The binder, a nanobody, covered a helix and the adjoining strand on the surface of 8-oxo-dGTP diphosphatase from the Parcubacteria group. The helix offered small and branched hydrophobic side chains among charged ones, while the strand offered backbone for hydrogen bonding. All structures and outcomes here came from computation, with nothing measured at the bench.

Target sequence: MKIIYCADIIAHWNGLPNAFVVVERLGSVKGLAFPGGKQEDGELLSATAVRELAEETGLAFAPLGVLGTYAVDGRDPRGHYISTTFIGNASGTIRNEAGKTCTVILSKDLIIARKDEFVFDHFKMFTDYLARGGFHGSHQEGPQAAGLV

Starting nanobody sequence: QVQLQESGGGLVQPGGSLRLSCAASGFTISSYIMGWFRQAPGKEREFVAASNQSRGSTNYADSVKGRFTISTDNAKNTVYLQMNSLNSGDTAVYYCAAFQLNRYGNVAYIVDTYWGQGTQVTVSS

Predicted complex (target, then binder):
Amino acid sequence: MKIIYCADIIAHWNGLPNAFVVVERLGSVKGLAFPGGKQEDGELLSATAVRELAEETGLAFAPLGVLGTYAVDGRDPRGHYISTTFIGNASGTIRNEAGKTCTVILSKDLIIARKDEFVFDHFKMFTDYLARGGFHGSHQEGPQAAGLV
Amino acid sequence: QVQLQESGGGLVQPGGSLRLSCAASGFTISSYIMGWFRQAPGKEREFVAASNQSRGSTNYADSVKGRFTISTDNAKNTVYLQMNSLNSGDTAVYYCAAFQLNRYGNVAYIVDTYWGQGTQVTVSS
Repeated sequence: MKIIYCADIIAHWNGLPNAFVVVERLGSVKGLAFPGGKQEDGELLSATAVRELAEETGLAFAPLGVLGTYAVDGRDPRGHYISTTFIGNASGTIRNEAGKTCTVILSKDLIIARKDEFVFDHFKMFTDYLARGGFHGSHQEGPQAAGLV
Repeated sequence: QVQLQESGGGLVQPGGSLRLSCAASGFTISSYIMGWFRQAPGKEREFVAASNQSRGSTNYADSVKGRFTISTDNAKNTVYLQMNSLNSGDTAVYYCAAFQLNRYGNVAYIVDTYWGQGTQVTVSS
């Protein structure tokens, strides 16, 4: 059994509290997912996160912390994948590699409404992120500020 | 101009049923993801149900699965929420929402959200 280490990214698009970078996967495991990918030889997982976000979306990733590690058997149907999930901000203009992915900017409510479209354990990552109170763990009154800083 | 108007709320006994309606104008509901959310006093708004006609799918919050059913009538441009086996945890203001699907090449933005004014559902013994 080969273990594959990857990084996944929960990023706010351009720092907006209610805008999340999601990708529509068009290949082997079709559906919605947070951006991410396999660690390359000699690469730190934080560098994996920066590289994969740029490759999939064209966006620059500013990591602000680690949500956690996701290693439950069967979380990825392709093999034994262990993810370190980074949180932070994505900035810049979206540019996709031709024909590979579609970048989708979704609000919190829309991610939740589309939960069954998410593949892997990525919806669980998102609910864990929300339960933590977002990156800073603070909560403000009002829908725009509801735990998404 | 876009409008969403909920109706059908009211007072109901535990175990009872209600059907909520959301009449949409200014857009065609089949081109949107339509959803129901609710907010109880002192709580954050929470997801209840959604219908994505373009994918032929529906989603439900775990707390309402098997008891609530979202449905649509495209001819009437109306979304429904059938609520059965109601309990006190279902007391809330229920909101209809519409999420616009826009695409620009390989990028999709879903930033426009329309909300109704809400309809009160109260479950009391």

Numbering is sequential along each chain and follows no antibody scheme. At the start, binder Ile33, Phe37, Phe47, Ala50 and Phe99 lay against the helix. Binder Arg45 and Arg55 formed salt bridges with target Asp109 and Glu117, respectively, and the CDR3 backbone paired with target Thr103 and Ile105. Each candidate was made from, and compared with, the best design so far, called the template.

## Candidate 1

With serine in place of Val111 and glutamate in place of Thr113, the nanobody was expected to be a much stronger binder. Neither original CDR3 residue had kept steady contact. Binder Glu113 now hydrogen-bonded to target Ser107, despite the nearby negative charge of target Asp109, while Ser111 only grazed the surface. The new bond plausibly drove the gain, although the replacements were not tested separately. Both entered the template.

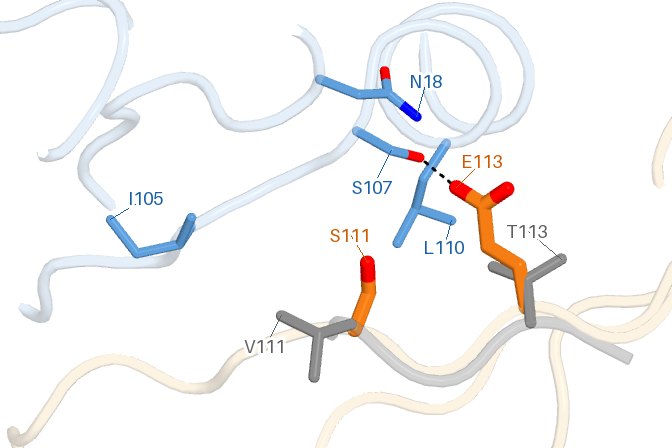
Glutamate in place of Thr113 and serine in place of Val111, with old side chains gray, new ones orange, and target Asn18, Ile105, Ser107 and Leu110 blue. Throughout, dashed lines are the polar contacts of just the one model drawn; a bond that most other predictions lack is treated as absent in the text.

## Candidate 2

Serine in place of Asn52, tyrosine in place of Phe99, histidine in place of Arg103 and leucine in place of Ser111 were expected to reduce affinity sharply. In the template, Asn52 had hydrogen-bonded to target Glu117, Phe99 had rested on target Asp109 and Leu110, and Arg103 had paired with target Glu24. The candidate could not be placed reliably, so which change mattered was unclear.

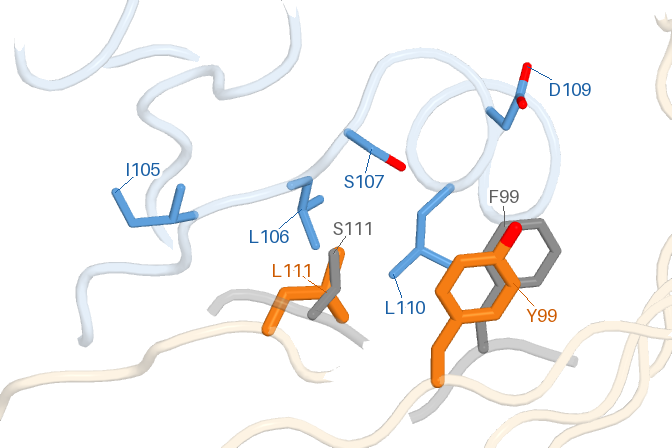
Tyrosine in place of Phe99 and leucine in place of Ser111, with target Ile105, Ser107, Asp109 and Leu110.

## Candidate 3

Leucine in place of Ile33 and proline in place of Val107 outperformed the template in silico, and both were kept. In CDR1, Leu33 lay against target Arg114 as isoleucine had. In CDR3, Pro107 exchanged faint contacts with target Asn96, Cys102 and Thr103 for one with Ile94. The binder shifted, losing the Asn52 bond to target Glu117 and the Asn106 contact with target Asn96. These contacts did not explain the gain, though proline may have usefully stiffened the loop.

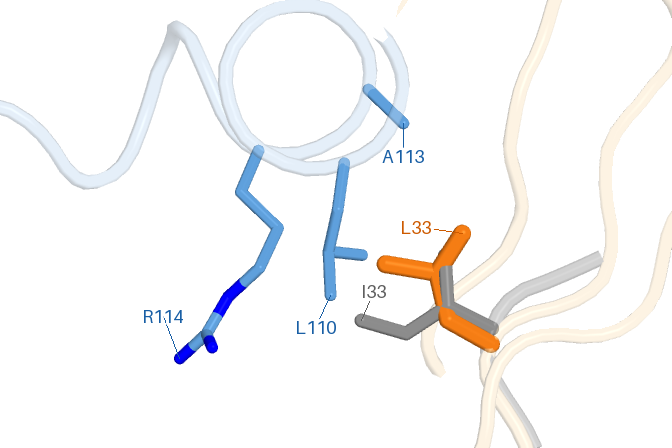
Leucine in place of Ile33, with target Leu110, Ala113 and Arg114.

## Candidate 4

Serine in place of Asn59 and proline in place of Asp112 underperformed badly in silico. Binder Asn59 had hydrogen-bonded to the backbone of target Ala113 and lain against Lys115 and Asp116, whereas binder Asp112 had no lasting contact. No dependable complex emerged to distinguish a lost CDR2 bond from a distorted CDR3.

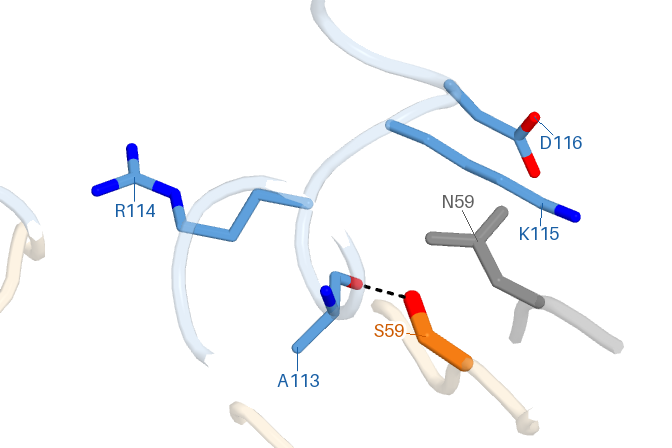
Serine in place of Asn59, with target Ala113 through Asp116.

## Candidate 5

A weaker binder was expected from isoleucine in place of Leu33, aspartate in place of Asn102, asparagine in place of Arg103 and threonine in place of Pro107. Binder positions 33 and 107 kept their partners, but 102 and 103 lost their light contacts around target Val104, which binder Tyr104 took up as the nanobody moved. Undoing the third candidate's replacements may have contributed, as may the more negative loop.

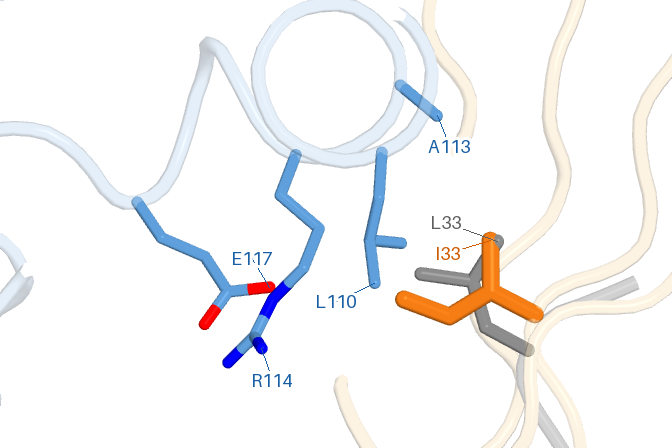
Isoleucine in place of Leu33, with target Leu110, Ala113, Arg114 and Glu117.

## Candidate 6

Serine in place of Leu33 and histidine in place of Gly105 were expected to reduce affinity greatly. Leucine had pressed against target Arg114, while serine merely brushed it and Leu110. Binder His105 lost glycine's faint contacts with target Asn96 and Cys102. Arginine has a hydrocarbon stem that leucine can cover, and serine was probably too short and polar to do so.

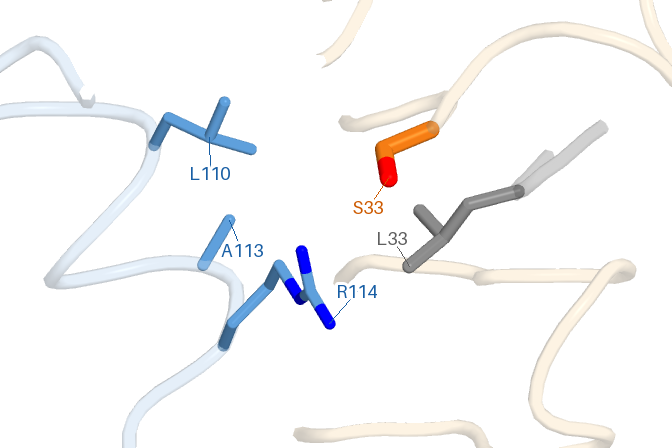
Serine in place of Leu33, with target Leu110, Ala113 and Arg114.

## Candidate 7

Tryptophan in place of Ala50, with histidine in place of Tyr104, underperformed by a wide margin in silico. Binder Ala50 had sat directly against target Ala113, and binder Tyr104 had only skimmed target Glu24 and Leu26. The new binding geometry was uncertain, but a gap that suited two methyl groups probably had no room for an indole ring.

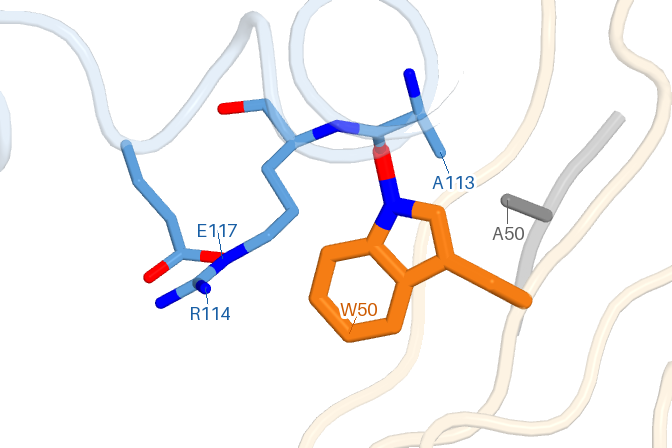
Tryptophan in place of Ala50, with target Ala113, Arg114 and Glu117.

## Candidate 8

Tyrosine in place of each of Asn52, Phe99 and Pro107, plus isoleucine in place of Asn102, was expected to reduce affinity. In a shifted complex, binder Tyr52 left target Glu117 for Arg114. Binder Tyr99 gave up target Asp109, kept Leu110, reached Leu106 and hydrogen-bonded to Arg114. Binder Tyr107 met target Asn96, Ala98 and the Thr103 backbone, while binder Ile102 lost touch. The added contacts did not account for the decline, a reminder that more contact need not mean a better fit.

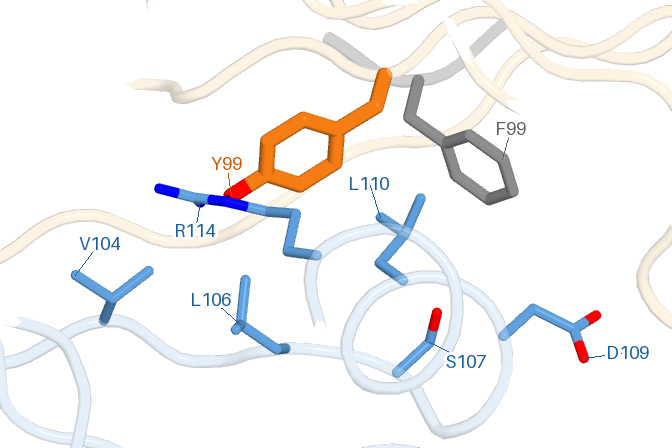
Tyrosine in place of Phe99, with target Leu106, Asp109, Leu110 and Arg114.

## Candidate 9

With glycine in place of Asn52 and asparagine in place of Gly105, the design was expected to be a far weaker binder. Only marginal contacts disappeared, with target Glu117 at the first position and target Asn96 and Cys102 at the second. That hardly explained the loss, although adding or removing glycine can alter a loop's preferred shape.

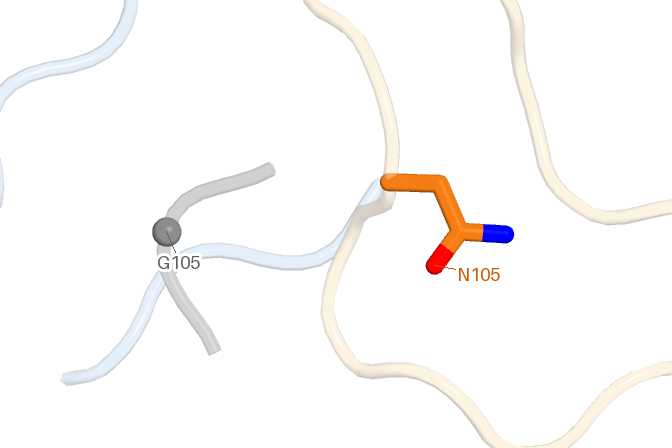
Asparagine in place of Gly105, with the old binder laid onto the new pose and no target residue near enough to draw.

## Candidate 10

Tyrosine in place of each of Arg55, Asn102 and Gly105, together with glutamate in place of Tyr104, underperformed heavily in silico. Binder Arg55 had formed salt bridges with target Glu24 and Glu117, whereas tyrosine simply leaned on Glu117. The CDR3 positions made only glancing contacts before and after. Losing polar pairing with the glutamates was one possible cause.

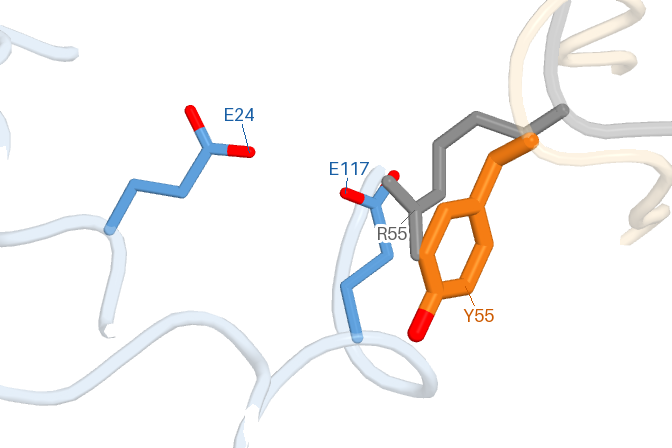
Tyrosine in place of Arg55, with target Glu24 and Glu117.

## Candidate 11

Glutamate in place of Ala50 and glycine in place of Tyr104 were expected to reduce affinity severely. No trustworthy arrangement was found. Since binder Tyr104 had been peripheral, suspicion again fell on position 50, where glutamate would have put extra bulk and a charge against the methyl group of target Ala113.

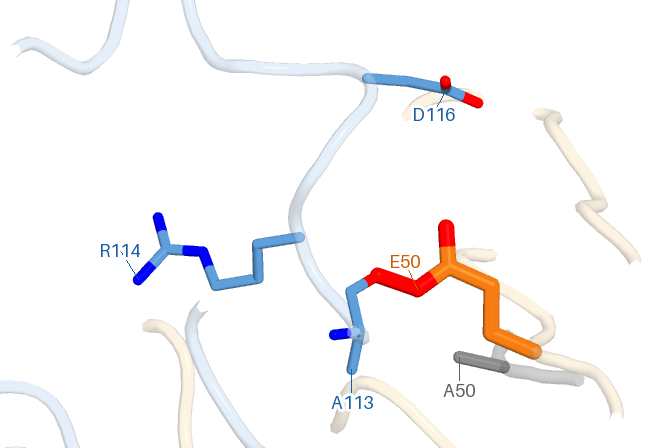
Glutamate in place of Ala50, with target Ala113, Arg114 and Asp116.

## Candidate 12

A much weaker binder was expected with asparagine in place of Leu33 and aspartate in place of Asn52. The template residues had met target Arg114 and, lightly, Glu117, but the new contacts could not be assigned. Asparagine probably gave poorer hydrophobic cover, and aspartate may have been repelled by the glutamate.

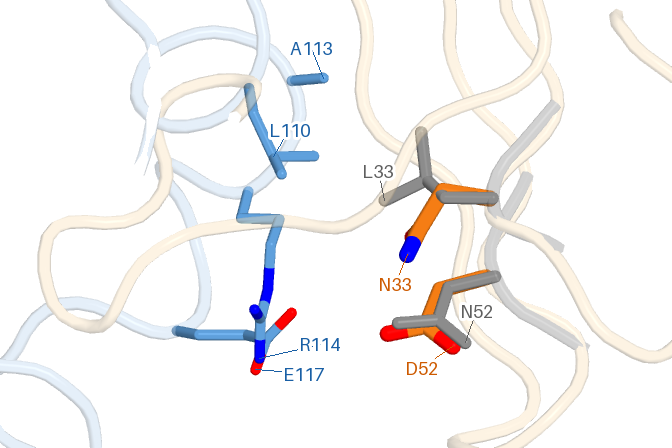
Asparagine in place of Leu33 and aspartate in place of Asn52, laid onto the template's pose, with target Leu110, Ala113, Arg114 and Glu117.

## Candidate 13

Histidine in place of Gly105 and serine in place of Ile110 roughly matched the template in silico and were not adopted. Serine lost isoleucine's packing against target Trp13 and Ile105, while the binder moved and histidine brushed target Ile105. The contacts did not reveal what offset that loss. Histidine's acceptance here pointed toward Ser33 as the sixth candidate's liability.

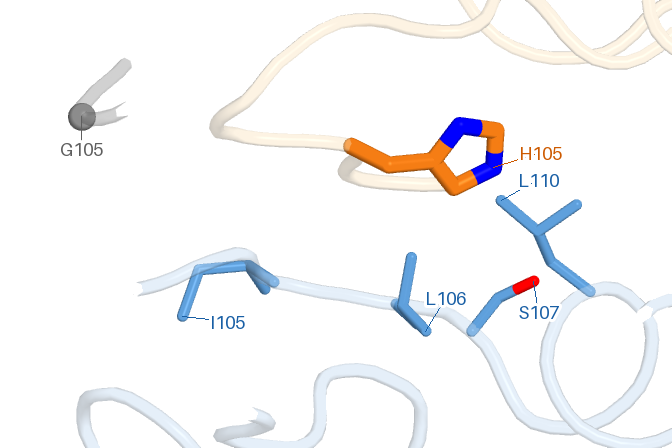
Histidine in place of Gly105, with the old binder laid onto the new pose beside target Ile105, Leu106, Ser107 and Leu110.

## Candidate 14

Asparagine in place of Arg55, serine in place of Asn59, aspartate in place of Gln100 and arginine in place of Tyr104 were expected to enhance affinity, and all were carried forward. Binder Asn55 traded arginine's salt bridges for a hydrogen bond to target Glu117. Binder Ser59 bonded to target Asp116 instead of the Ala113 backbone. Neither new CDR3 residue held a contact.

Elsewhere in the binder, Asn52 regained its bond to target Glu117, Ser57 settled against that glutamate, and Leu33 reached target Leu110. Shorter side chains may have let CDR2 sit more snugly on the helix, though no single replacement could be credited.

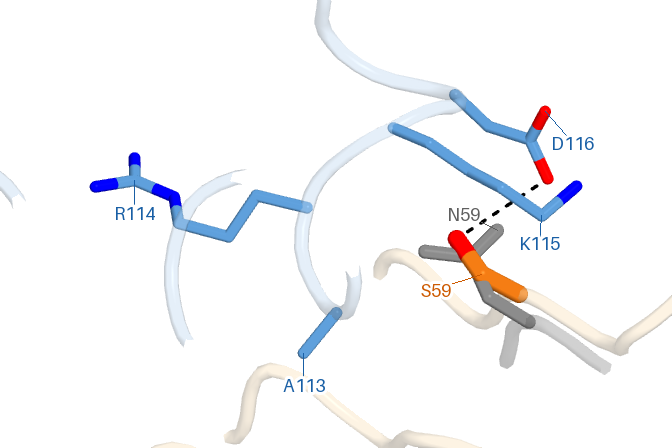
Serine in place of Asn59, with target Ala113, Arg114, Lys115 and Asp116.

## Candidate 15

Asparagine in place of Ser31 and proline in place of Asp112 underperformed in silico. Neither position engaged the target before or after, but binder Arg103 lost its hydrogen bond to the backbone of target Thr103. As Pro112 had also appeared in the fourth candidate, an indirect disturbance of CDR3 seemed plausible.

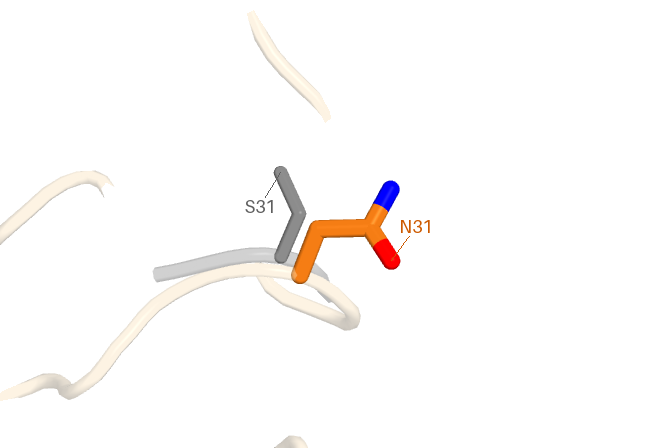
Asparagine in place of Ser31, with no target residue close enough to show.

## Candidate 16

Affinity was expected to stay about level with asparagine in place of Thr58 and tryptophan in place of Phe99, so the template stood. Binder position 58 still grazed target Asp116, and tryptophan covered target Asp109 and Leu110 as phenylalanine had. The larger ring apparently fitted without finding new partners.

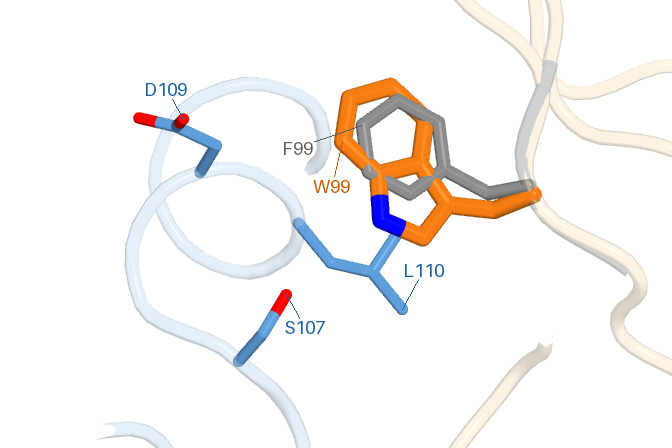
Tryptophan in place of Phe99, with target Ser107, Asp109 and Leu110.

## Candidate 17

Asparagine in place of Ser59, tyrosine in place of Leu101, glycine in place of Ala108 and lysine in place of Ile110 greatly underperformed in silico. Binder Asn59 bonded to the target Ala113 backbone again, giving up the Asp116 bond. The CDR3 replacements surrendered close packing with target Leu110, Trp13 and Ile105. As the binder shifted, Leu33 left target Leu110, and Asn55 and Ser57 lost their hold on target Glu117. A new salt bridge between binder Arg104 and target Glu24 apparently could not compensate.

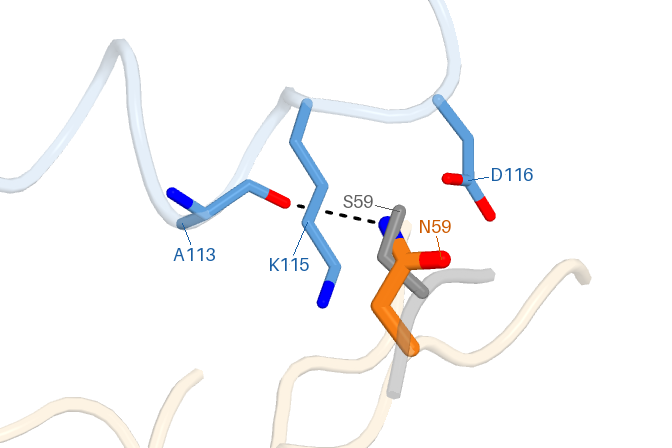
Asparagine in place of Ser59, with target Ala113, Lys115 and Asp116.

## The resulting design

Candidate 14 was the best overall. Its interface was modelled with confidence, and it was expected to be a far stronger binder than the starting nanobody. It carried the replacements Leu33, Asn55, Ser59, Asp100, Arg104, Pro107, Ser111 and Glu113.

Final sequence: QVQLQESGGGLVQPGGSLRLSCAASGFTISSYLMGWFRQAPGKEREFVAASNQSNGSTSYADSVKGRFTISTDNAKNTVYLQMNSLNSGDTAVYYCAAFDLNRRGNPAYISDEYWGQGTQVTVSS

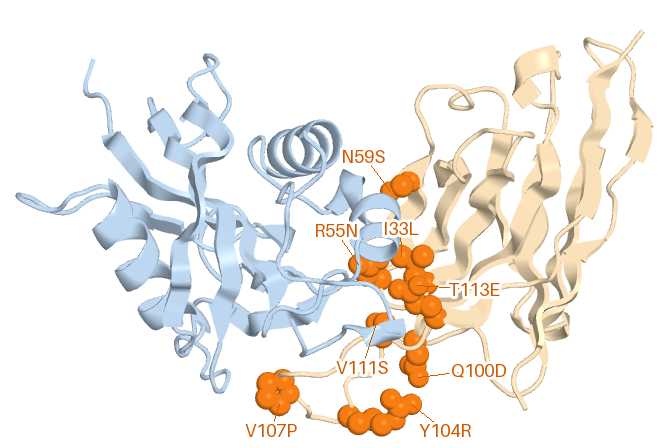
The whole final complex, with the target pale blue, the binder pale orange and side chains that differ from the start as orange spheres.

## What the predictions favored

Along the target helix, the predictions favored hydrophobic cover for Leu110, Ala113 and their neighbors. The binder supplied it with leucine at 33 and 101, phenylalanine at 37 and 47, a small alanine at 50, and phenylalanine or tryptophan at 99.

Polar partners were favored at both ends of that patch. Binder Asn52, Asn55 and Ser59 offered short hydrogen-bonding side chains to target Glu117 and Asp116, while binder Glu113 bonded to target Ser107 and binder Arg45 paired with target Asp109. Beside the helix, binder Arg103 held the target Thr103 backbone, and nonpolar binder Pro107, Ala108 and Ile110 covered target Ile94, Trp13 and Ile105, although serine was once tolerated at binder position 110.

Because replacements always came in groups, the cautions remained inferences. The predictions argued against bulk or charge at binder position 50, small polar residues at 33, proline at 112, replacing Asn52, and stripping several hydrophobic CDR3 contacts at once.